Q: The target is a fibronectin type-III domain-containing protein from Geomonas.

Target sequence: MTPKLMGLGGLSHLEFLAKGELILMSIETHTLAQEESHPPFPSKGEVTEAFYYFRDLQHAANTKNVVTMALRDEARKASEEKFEDYGNMMLMRAKGDLSKMLGSGYDIVPPRAPKKSISANDVLLVALNLSARHIIVNGQPAPRKIALKWNSIQGAHAYQVQMTEDPSAEENWTTIMHTSHCREEIEGESGKRVYYRVRVLYGQSFGQWSEPVSILFL

Starting binder: NLAEEWSSLLEQNQELNRAAASGSLSDEELYEGYSELRRKFREVYRELREEEEREERRRRRRRRRRR

All structures and changes in binding here come from computer prediction, not the lab.

In the binder's second helix, Y31 packs against target L102, H178 and F206, and R38 touches target Q204 and hydrogen-bonds to its backbone. Does Y31R+R38F show enhanced predicted affinity?

A: No, it is greatly diminished, with no reliable binding pose. Losing an aromatic contact and a hydrogen bond together may be too much, though the two effects can't be separated. The starting design remains the parent.

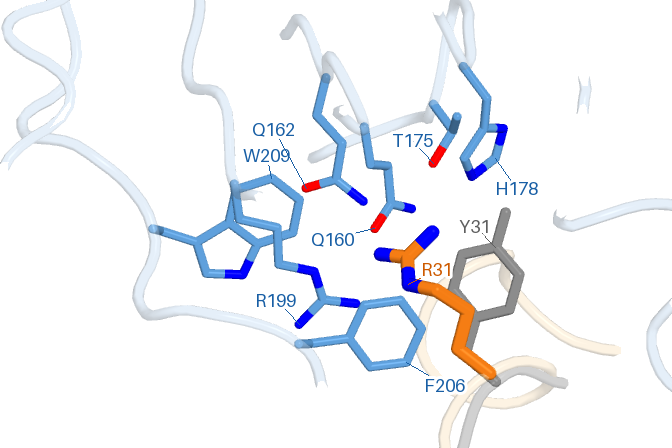
Y31R on the parent's pose near target H178 and F206, with the old side chain gray, the new one orange and target residues blue. The close-ups each come from a single predicted structure, whose polar contacts are dashed; a bond that most other predictions lack is treated as absent in the text.

Q: Binder R18, in the first helix, rests on target T29. If we make R18H+R38V, again replacing the arginine at target Q204, do we lose affinity?

A: Yes, predicted affinity falls sharply, and no convincing complex forms. Both mutants remove R38, suggesting it matters in this parent, but each carries another change that could be responsible.

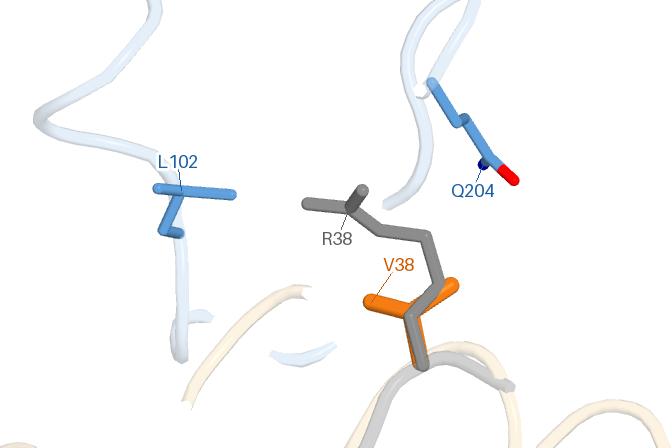
R38V laid onto the parent's pose, beside target L102 and Q204.

Q: Binder L10 packs on target E21 and L22. Binder N17 hydrogen-bonds to target T29 and the backbones of S26 and G103, and touches H30. Does L10F+N17F bind better?

A: No, it is predicted to bind far worse, and its placement is uncertain. Phenylalanine cannot make asparagine's hydrogen bonds, a likely cause, although extra bulk at position 10 may contribute.

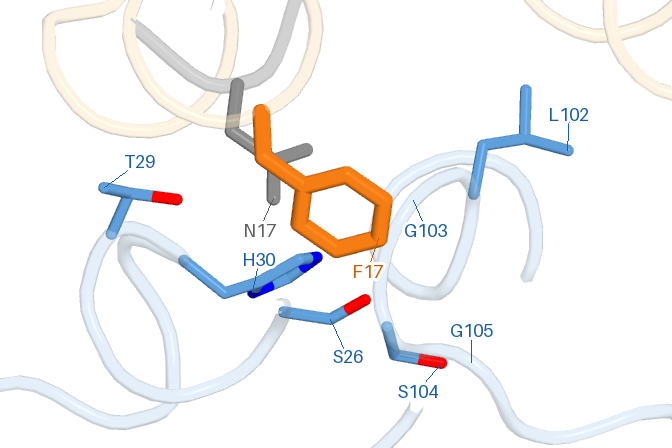
N17F on the parent's pose, among target S26, T29, H30 and G103.

Q: In the first helix, binder E11 has no steady contact, while Q14 packs on target M25 and T29 and hydrogen-bonds to E28, T29 and the M25 backbone. With E11M+Q14A, would the binder hold on more firmly?

A: Yes, more firmly in the prediction, and this becomes the parent. M11 only grazes target M25, and A14 grazes M25 and T29. The contacts don't explain the gain, though both new residues generally favor helices.

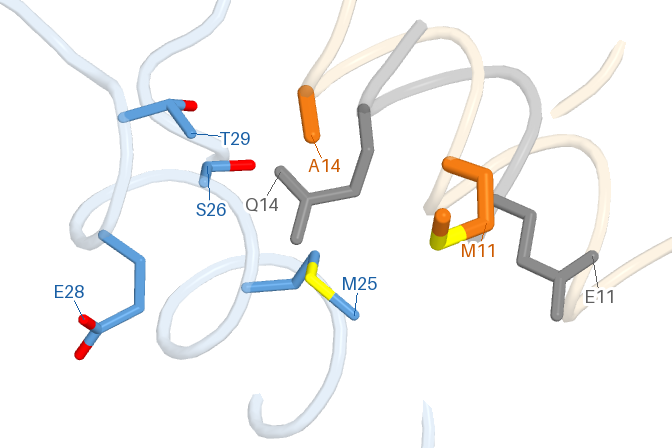
Q14A and E11M, with target M25, E28 and T29.

Q: Binder S7 has no stable contact, and Y45, in the second helix, lies against target A18 and K19. Is S7R+Y45L predicted to bind more strongly?

A: Yes, it appears to, and both changes carry forward. R7 makes no lasting contact, L45 packs on target E15, and binder W6 gains a hydrogen bond to the target's A18 backbone. The smaller leucine may let the helices settle better, but its effect isn't isolated.

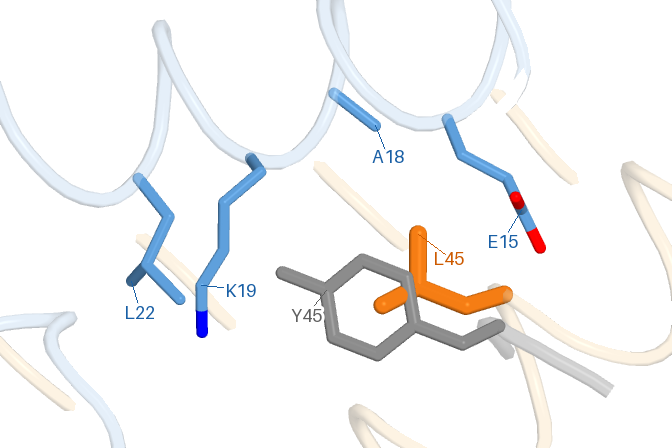
Y45L beside target E15, A18 and K19.

Q: Binder A21 just brushes target T31, and binder L48 packs on target L14. Does A21Q+L48A improve on the parent's affinity?

A: No, predicted affinity is diminished. The pose shifts, and Q21 packs on target T31 and hydrogen-bonds to the T29 backbone, while A48 hardly reaches L14. The lost hydrophobic packing may outweigh the new bond.

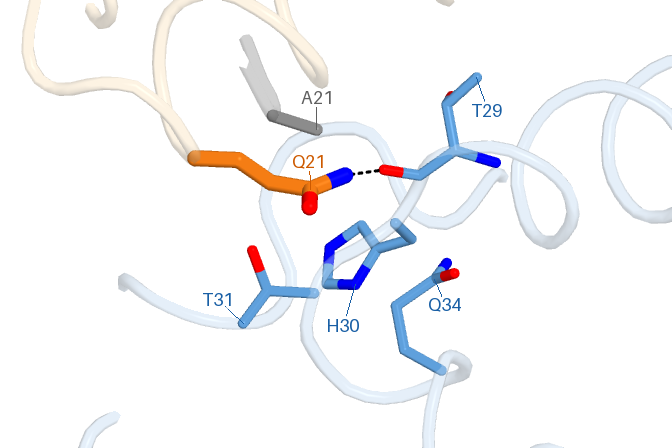
A21Q near target T29, H30 and T31.

Q: Binder W6 covers target A18 and L22 and bonds to the A18 backbone, while binder G33 has no steady contact. If we make W6N+G33R, do we lose affinity?

A: No, predicted affinity is kept, but with no gain the parent stays. N6 only skims A18, and R33 finds no partner. The binder shifts and its F41 meets target A18 and K19, perhaps compensating for the tryptophan.

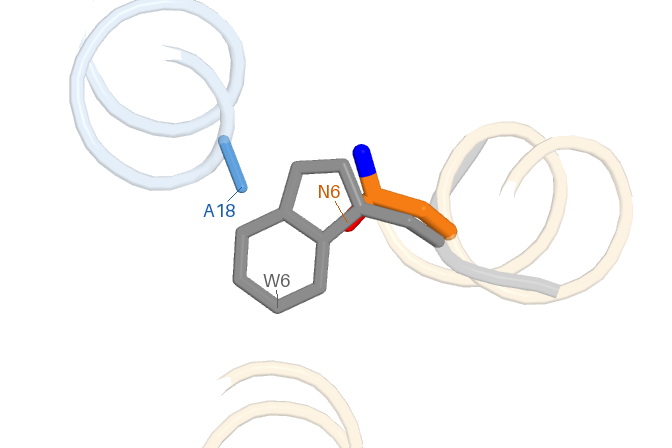
W6N beside target A18, with the parent laid onto the new pose.

Q: Binder L10 now sits on target E21, L22 and M25, and binder Y34 on target L102 and G103. Does L10R+Y34F make binding better?

A: No, computed binding is far worse, with no dependable pose. A long, charged arginine may suit the L22 and M25 patch poorly, though losing the tyrosine hydroxyl could also matter.

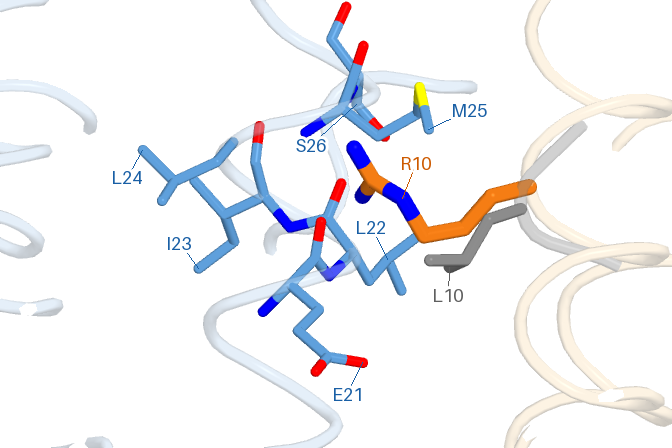
L10R on the parent's pose, near target E21, L22 and M25.

Q: Binder D27 has no regular contact, and L45 rests on target E15. Would D27E+L45Y, which restores the tyrosine, hold the target more firmly?

A: No, less firmly, by the prediction. Y45 packs on target A18, and binder W6 loses its bond to that residue's backbone. Since E27 makes no steady contact either, this supports a preference for leucine over tyrosine at 45.

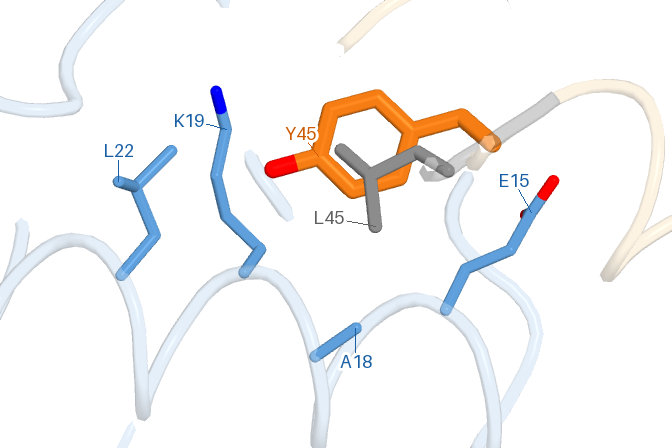
L45Y with target E15, A18 and K19.

Q: Binder E52 hydrogen-bonds to target S12 and packs on L14. Is L10S+E52D, which also shrinks the leucine on target E21, L22 and M25, predicted to bind more strongly?

A: No, it appears comparable. S10 still touches L22 and M25, while D52 barely reaches S12 and L14. New contacts may offset the losses: binder R7 forms a salt bridge with target E21, binder M11 packs on M25, and binder R38 on Q204.

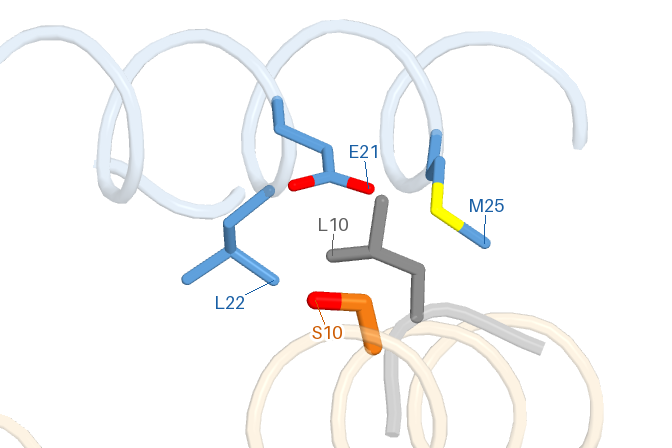
L10S facing target E21, L22 and M25.

Q: W6N+L10S shrinks both first-helix residues that cover target L22. Does it show enhanced affinity?

A: No, it is predicted to be comparable. N6 keeps the packing and backbone bond at target A18, and S10 touches L22 and M25. The pose shifts, taking binder L48 off target L14 and bringing binder F41 onto A18 and K19. Neither large side chain seems essential.

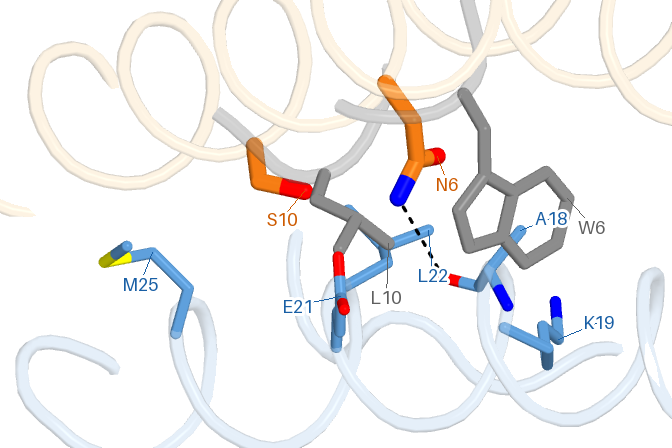
W6N and L10S, with target A18, E21, L22 and M25.

Q: If we make W6H+Y34S, replacing the rings on target A18 and L22 and on L102 and G103, do we lose affinity?

A: No, modelled affinity holds about level. H6 bonds to the A18 backbone and packs on A18 and E21, while S34 retains only L102. Binder N13 adds contact with target L22, and F41 with A18 and K19. Tolerating serine at 34 makes L10R the likelier cause of the L10R+Y34F loss.

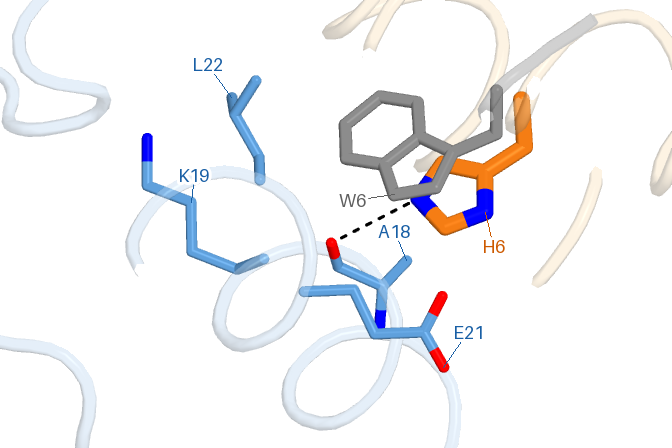
W6H near target A18, E21 and L22.

Q: Binder N17 bonds to target S26, T29 and G103, whereas D27 has no steady partner. Does N17Q+D27L bind better?

A: No, it is predicted to bind far worse, without a trustworthy pose. Glutamine keeps the amide but is one carbon longer, which probably misplaces the hydrogen bonds. That fits the N17F result, although D27L may contribute.

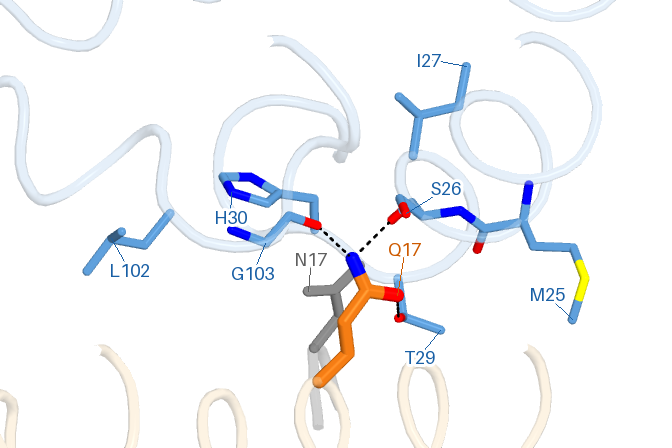
N17Q on the parent's pose, among target S26, T29, H30 and G103.

Q: In this parent, binder R38 only grazes target L102, and binder F41 packs on target L22. Would R38L+F41M grip more firmly?

A: No, about as firmly as before is the prediction. In a shifted pose, L38 brushes target L102 and Q140, and M41 keeps the hydrophobic contact with L22. R38 may be replaceable here because it is no longer bonded to Q204.

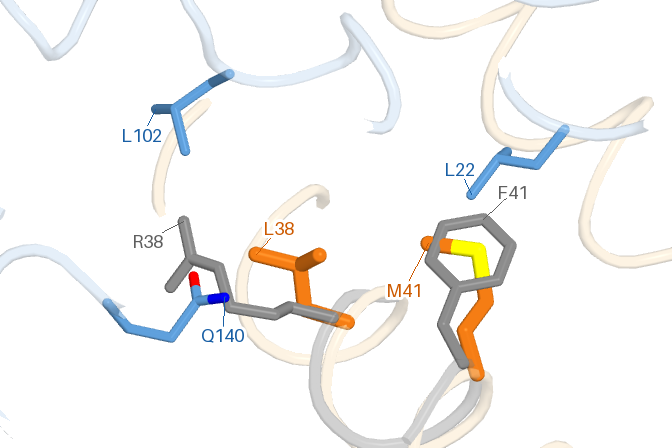
R38L and F41M near target L22, L102 and Q140, with the parent laid onto the new pose.

Q: Binder L45 touches target E15, and binder E52 touches target S12 and L14. Is L45F+E52D predicted to bind more strongly?

A: No, it appears comparable. The pose shifts, and F45 spreads over target E15, A18 and K19. D52 keeps the S12 bond and L14 contact but sits near the like-charged E15. Binder W6 loses its A18 bond, as with tyrosine at 45, so that loss alone need not weaken predicted binding.

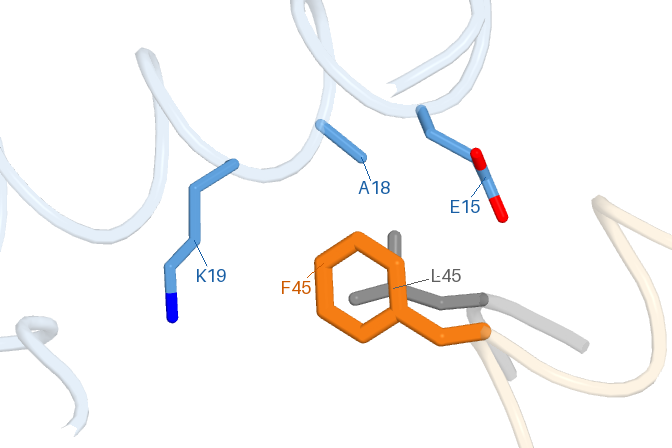
L45F against target E15, A18 and K19.

Q: Which design comes out best?

A: The parent carrying S7R+E11M+Q14A+Y45L, which has a confidently modelled interface and is predicted to bind far better than the start.

Its sequence: NLAEEWRSLLMQNAELNRAAASGSLSDEELYEGYSELRRKFREVLRELREEEEREERRRRRRRRRRR

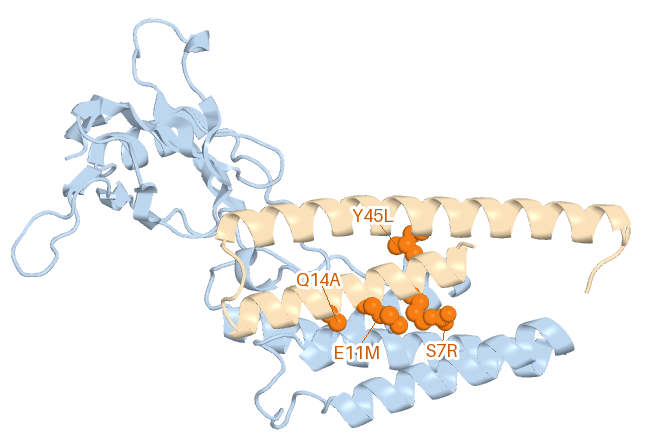
The final complex, with the target pale blue, the binder pale orange and the changed side chains as orange spheres.

Q: What does this target want from a binder?

A: The predictions favor two helices lying against the target's L14 to T29 helix and its L102 and G103 loop. Binder N13 and N17 hydrogen-bond to both S26 and G103, with R18 resting on T29. Asparagine at 17 looks most worth keeping, as both mutants replacing it fare far worse.

They also favor hydrophobic side chains at binder 41 and 48, against target L22 and L14, and leucine over tyrosine at 45, with phenylalanine tolerated. Binder R49 pairs with target E15 and E52 bonds to S12, though R49, like N13, is never varied. Binder positions 6, 10 and 34 accept smaller polar residues, and 14 needs no hydrogen bonds.

Bulk or charge at 10, longer side chains at 17 and alanine at 48 look best avoided, bearing in mind that every change is paired with another.